Researcher: The target is a zinc finger DksA/TraR C4-type domain-containing protein.

Target sequence: MVRSMEKLSTEQLSTLQQKLNQQKKHLTYSLHRLADSCKPVPLDQQAQGRVTRIDAIQQQKMASANQSAQEASLKLTLQALHRLETNDYGYCERCDDLIYFARLEIKPEAKYCIKCQSTLETPQDRH

Starting minibinder: DNDEFLFKDEDFLEVLVKIIRAKAGKKDRDKAAKKVVRKFFGDDISSKLFKKGLKKIRKMLAA

Predicted structure:
């Protein structure tokens, strides 16, 4: 018998579902807080004497970047929870191979196996 | 690739509504709503799904 593809056990799926639900709660809470921090604020009204407009713009830019990263993570988390509901969880969306439990234990929202993820992260045009 | 289920998750929609309200005042909210929906679902979202999702978000923003 060739090495069996390690289908996720019921216990492994339960663990990953719990991780994904906790992750959804944390991201939802964090995004609610970040949304308050990223409100468009008149920079003139927020100036503190010596605070420059550039410093205020830079702080707003950093908050917006963090918000965007957490928004992307939330989408991936919800997609993974949906795959659990439809019994499609644990398969690479590019090659259809099983994703190792060790990878999902670290990143339960992963869509791709390690190999396919590496391929997607390699830029084609870096001239 | 069918992300329609995202528009059925009320907790997710509340997050989107809060993000939209934080990005824009009442005057610019519809434009911000379109940008947020496209950001989460991609520029290649079907026209039908985009309109359906946007209609739901608009209803929540009006409440």
């Amino acid at each position: 018998m060739v090495r069996s593809m390690e289908k996720l056990s019921t216990e492994q799926l339960s663990t990953l579902q719990q991780k994904l639900n906790q992750q959804k709660k944390h991201l939802t809470y964090s995004l609610h807080r970040l949304a308050d921090s990223c409100k468009p604020v008149p920079l003139d009204q927020q100036a503190q004497g010596r605070v420059t407009r550039i410093d205020a713009i830079q702080q707003q830019k950093m908050a917006s970047a963090n918000q965007s990263a957490q928004e992307a993570s939330l989408k991936l988390t919800l997609q993974a929870l949906h795959r659990l509901e439809t019994n499609d969880y644990g398969y690479c969306e590019r090659c259809d191979d099983l994703i190792y439990f060790a990878r999902l234990e670290i990143k339960p929202e992963a869509k791709y196996c390690i190999k396919c993820q590496s391929t997607l992260e390699t830029p084609q045009d870096r001239h | 690739d069918n992300d329609e289920f995202l528009f059925k998750d009320e907790d997710f929609l509340e997050v989107l509504v809060k993000i939209i309200r934080a990005k824009a005042g009442k005057k610019d909210r519809d434009k911000a709503a379109k940008k947020v929906v496209r950001k989460f679902f991609g520029d290649d979202i079907s026209s039908k799904l985009f309109k359906k999702g946007l209609k739901k978000i608009r209803k929540m923003l009006a409440a």

Modeller: The structures and the effects of every sequence change are computed predictions, not measurements.

Researcher: The first round makes I19L in the binder's second helix. What happens?

Modeller: Predicted affinity stays about level, so the starting sequence remains the working design. Leucine only moves the branch point of a hydrophobic side chain. Neither version is placed reliably on the target, so there are no contacts to compare.

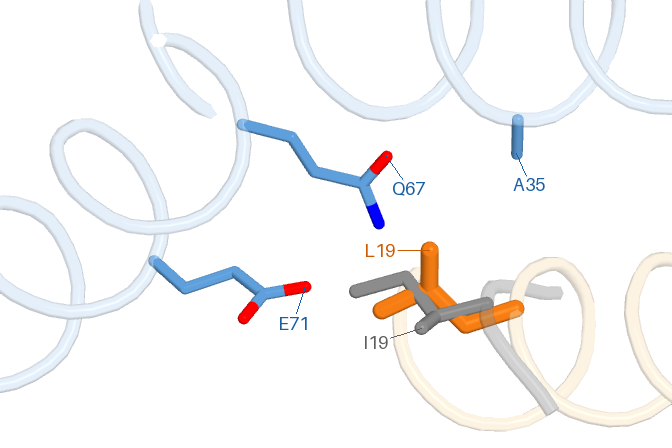
I19L near target Ala35, Gln67 and Glu71, with the old side chain gray, the new one orange and target residues blue. These views use one predicted model apiece and draw its polar contacts as dashes; the text counts only contacts that most of the models share.

Researcher: What about F41V, in the third helix?

Modeller: Computed binding goes up, and F41V enters the working design. The binder previously had no dependable placement, and the smaller Val41 makes no consistent target contact. Removing the bulky ring may help the binder settle, but the contacts don't establish that.

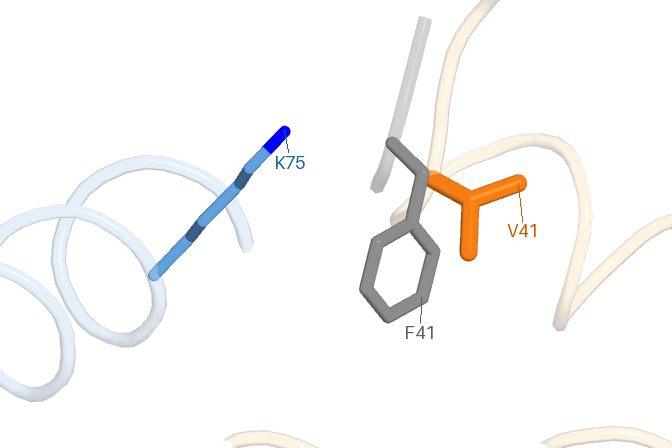
F41V beside target Lys75.

Researcher: And F12L, in the second helix?

Modeller: The modelled interaction gets much stronger, and the replacement is kept. Leu12 rests against target Leu74 and Leu78, as the phenylalanine did. Elsewhere, binder Lys39 now meets target Ser68, and the backbone of binder Val41 hydrogen-bonds to target Lys75. Leucine plausibly fits this hydrophobic patch better than a rigid ring, letting the third helix engage.

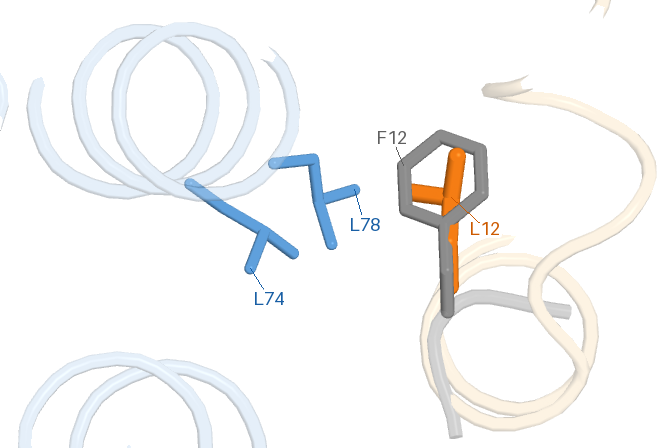
F12L with target Leu74 and Leu78.

Researcher: How does N2V, in the opening loop, fare together with S47P, in the fourth helix?

Modeller: Predicted affinity falls sharply, so neither is kept. Neither position holds a target contact before or after. Binder Phe40 gains packing against target Glu71, while binder Asp11 loses its packing against target Lys24. Proline can disrupt a helix, but this round cannot separate the two replacements.

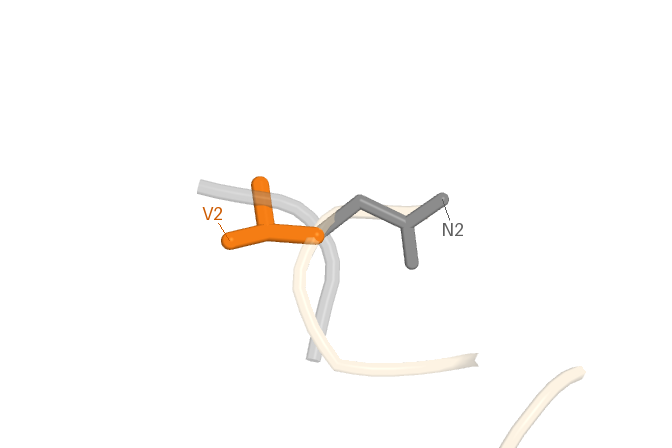
N2V, with no target residue close enough to draw.

Researcher: What does D9E do, in the loop before the second helix?

Modeller: Computed binding goes far down, and Asp9 stays. The aspartate forms a salt bridge with target Lys24, whereas with glutamate the binder has no reliable placement. The charge is the same, which suggests that the shorter side chain matters, for either the bridge or the loop's shape.

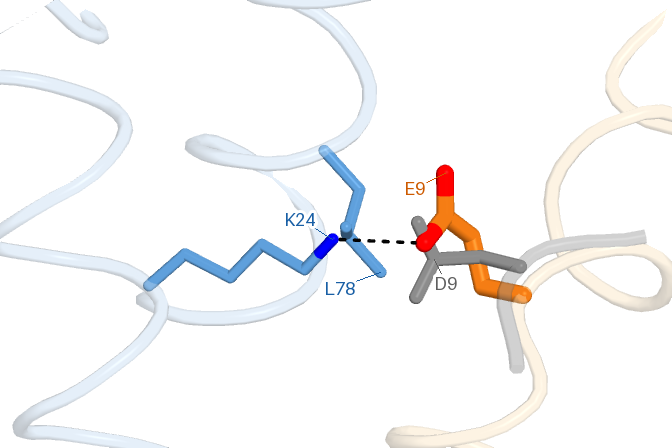
D9E with target Lys24 and Leu78.

Researcher: Suppose N2V is paired with K26R, in the loop after the second helix?

Modeller: The modelled interaction gets weaker, and the pair is dropped. Old and new residues alike lack lasting contact with the target, so the contacts don't explain the loss. N2V is common to both unfavorable pairs, though neither isolates it.

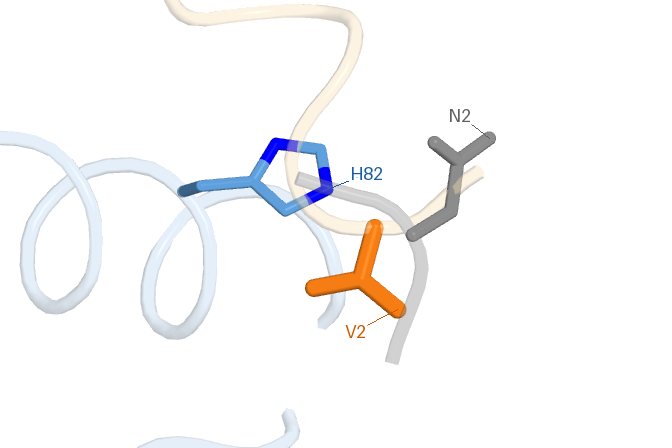
N2V with target His82.

Researcher: What comes of F5H, in the first helix?

Modeller: Predicted affinity falls a long way, so Phe5 stays. Its ring lies against target Leu78, Gln79 and His82, while histidine retains only His82. The smaller, more polar ring probably covers this stretch of target helix poorly, especially the hydrophobic leucine.

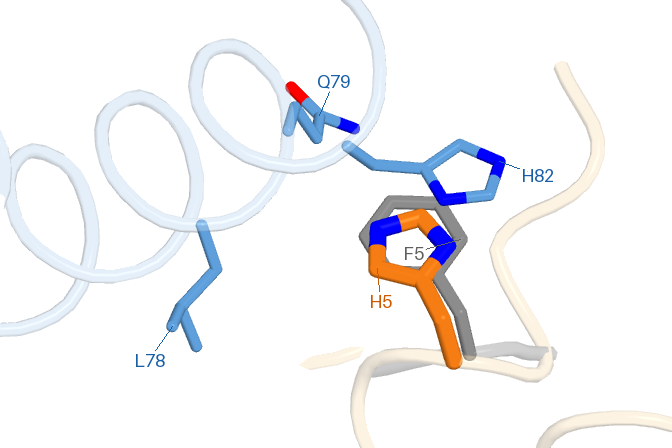
F5H with target Leu78, Gln79 and His82.

Researcher: And E14Y, in the second helix?

Modeller: Computed binding goes down, and the working design keeps Glu14. Glutamate and tyrosine both just graze target His32, so the aromatic ring adds no real packing. These contacts leave the decline unexplained.

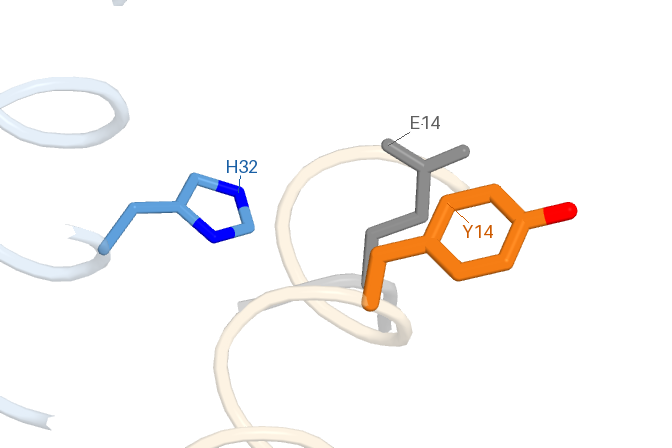
E14Y beside target His32.

Researcher: How does D3I fare, in the opening loop?

Modeller: It weakens the modelled interaction and is not kept. Asp3 hydrogen-bonds to target Gln79, which isoleucine only brushes, and binder Leu6 loses contact with target Lys75. A hydrocarbon side chain cannot form a hydrogen bond, so this end of the binder may be less well anchored.

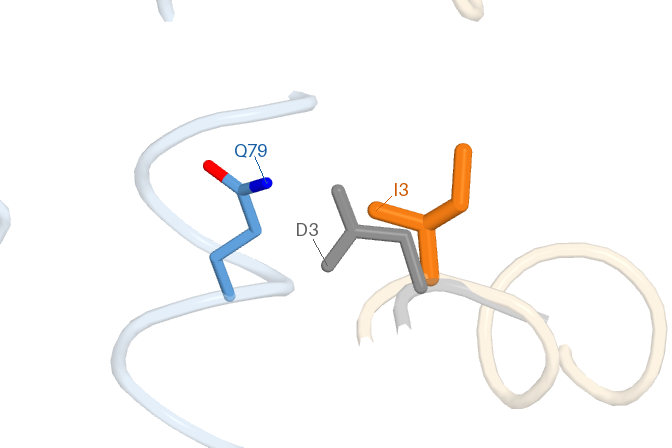
D3I beside target Gln79.

Researcher: What happens with K39Y, in the third helix?

Modeller: Predicted affinity falls steeply, so Lys39 stays. Lysine packs against target Ser68, hydrogen-bonds to it and forms a salt bridge with target Glu71. Tyrosine instead leans on target Lys75, and the binder shifts.

New contacts link binder Phe5 to target Glu85, binder Lys18 to target His32 and binder Phe40 to target Glu71. However, target Gln79 loses its hydrogen bond with binder Asp3 and its packing with binder Phe5, and binder Leu6 leaves target Lys75. The positive charge likely helps hold the binder in register.

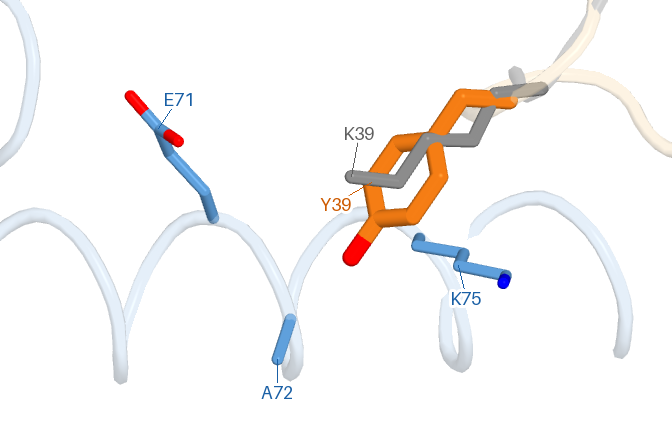
K39Y with target Glu71, Ala72 and Lys75, the old binder overlaid on the new pose.

Researcher: What about D1S at the N-terminus, along with L49I in the fourth helix?

Modeller: Predicted affinity rises, and both join the working design. Neither position steadily touches the target before or after. Binder Phe40 gains packing against target Glu71 and Leu74, while binder Leu6 loses target Lys75. The benefit may come indirectly from a better-seated Phe40, and neither replacement can be credited alone.

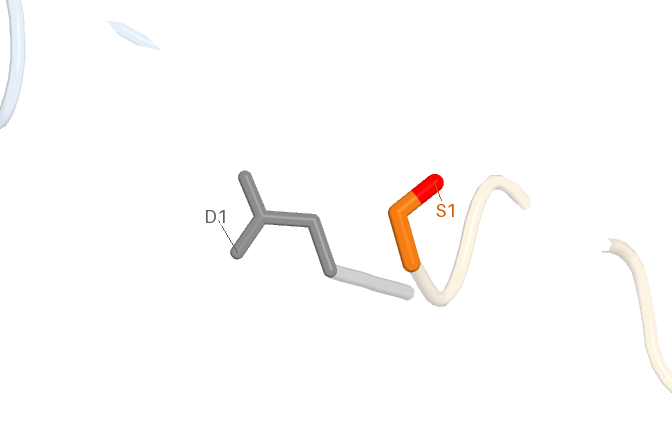
D1S, with no target residue near enough to show.

Researcher: And N2V by itself, on this working design?

Modeller: The modelled interaction gets much weaker, so Asn2 stays. Neither residue engages the target consistently, but binder Phe40 loses its contact with target Leu74. Here the loss belongs to N2V, which may also have contributed in the earlier pairs. Perhaps asparagine supports a loop shape that the branched, nonpolar valine does not.

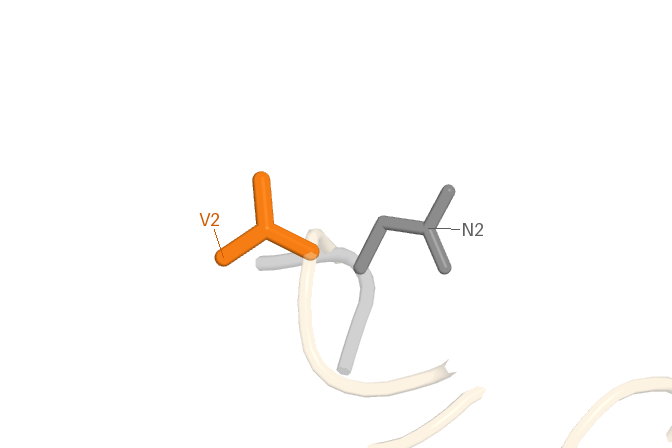
N2V, with no target residue within drawing range.

Researcher: What does F40I do, in the third helix?

Modeller: Computed binding goes down sharply, and Phe40 is retained. Phenylalanine packs against target Glu71, Leu74 and Lys75, and its backbone hydrogen-bonds to that lysine. Isoleucine keeps only the backbone bond, and binder Val41 loses its own bond to Lys75. Binder Leu6, Asp9 and Leu12 gain packing with target Lys75, Leu78 and Leu74 respectively, which apparently cannot make up for the broad ring.

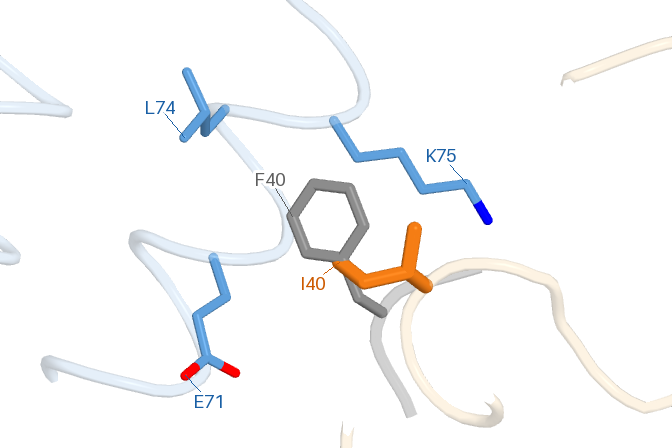
F40I with target Glu71, Leu74 and Lys75.

Researcher: How about K39R?

Modeller: Predicted affinity is essentially unchanged, so the working design keeps lysine. Arginine preserves the salt bridge to target Glu71 but not the hydrogen bond to target Ser68. Taken with the tyrosine result, this suggests that the charge matters more than that hydrogen bond.

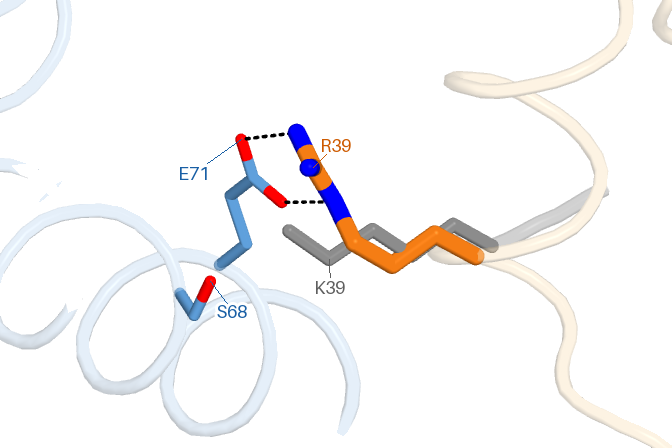
K39R with target Ser68 and Glu71.

Researcher: What comes of E14R?

Modeller: Computed binding holds about steady, and Glu14 stays. Arginine skims target His32 just as glutamate does. Since reversing the charge is tolerated and tyrosine is unfavorable, this peripheral site may suit a flexible, charged side chain of either sign.

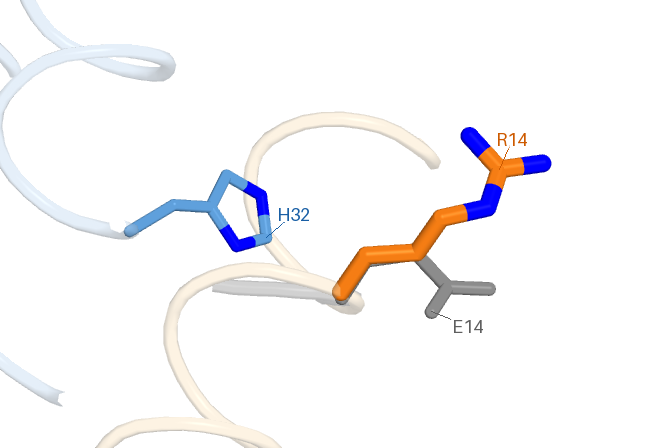
E14R beside target His32.

Researcher: And K26R combined with K55R, in the fourth helix?

Modeller: The modelled interaction is about as strong as before, and neither is carried forward. Both replacements preserve positive charge at positions with no persistent target contact in either version, which fits the neutral result.

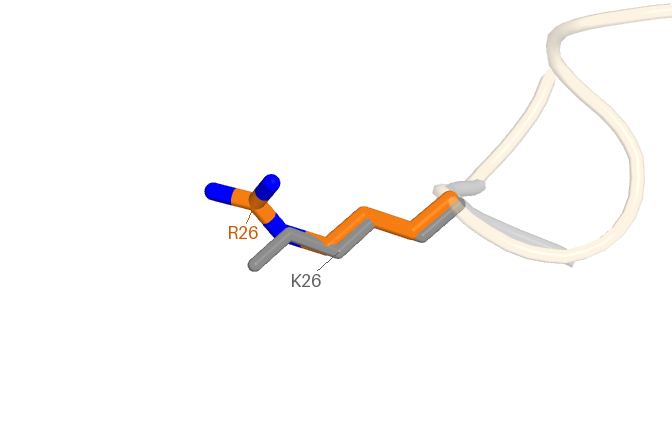
K26R, with no target residue close enough to appear.

Researcher: What happens with A22G, in the second helix?

Modeller: Predicted affinity falls heavily, so Ala22 stays. Alanine sits against target Ala35, whereas the glycine variant cannot be placed with confidence. Glycine removes the methyl group and also favors helices less, and either effect could be responsible.

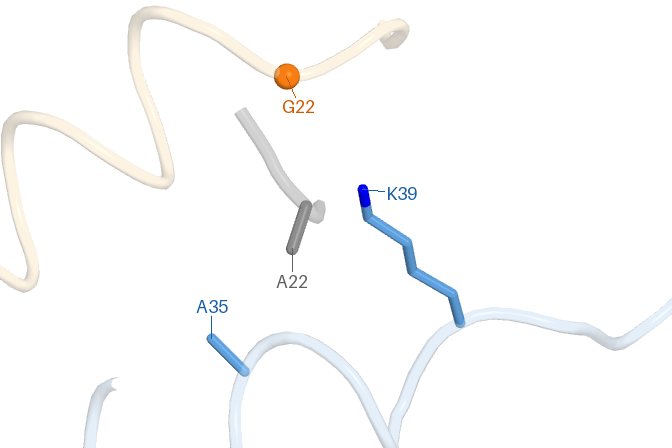
A22G with target Ala35 and Lys39, the variant overlaid on the earlier design's pose.

Researcher: Which design is best overall?

Modeller: The one carrying D1S, F12L, F41V and L49I. Its predicted affinity is far above that of the start, and its interface is modelled with confidence.

Final sequence: SNDEFLFKDEDLLEVLVKIIRAKAGKKDRDKAAKKVVRKFVGDDISSKIFKKGLKKIRKMLAA

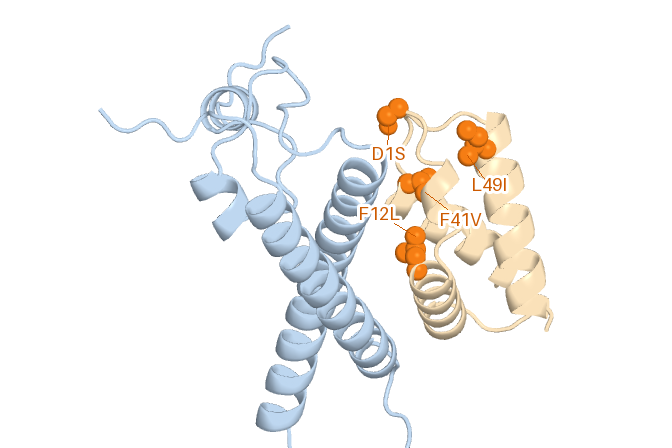
The whole final complex, with the target pale blue, the binder pale orange and side chains that differ from the start as orange spheres.

Researcher: So what does this target want from a binder?

Modeller: The predictions favor hydrophobic cover along the target helix from Glu71 to His82. That means phenylalanine at binder positions 5 and 40, but the smaller leucine at 12, which joins binder Leu6 against target Leu78.

Around that patch they favor polar anchors on the binder: a hydrogen-bonding Asp3 for target Gln79, a short acidic Asp9 for target Lys24, and a positive residue at 39 for target Glu71. The binder backbone at 40 and 41 hydrogen-bonds to target Lys75, with valine preferred to phenylalanine at 41, and binder Ala22 fits against target Ala35.

Other contacts have less evidence behind their side-chain preferences. Binder Asp11 and Lys18 form salt bridges with target Lys24 and Asp36 respectively, binder Val15 lies against target Thr28, Leu31 and His32, and binder Ile19 meets target Glu71.

In the binder, the predictions argue against shrinking or removing the rings at 5 and 40, lengthening Asp9, or placing isoleucine at 3, tyrosine at 14 or 39, or glycine at 22. They also disfavor valine at 2, even though that position makes no lasting contact with the target.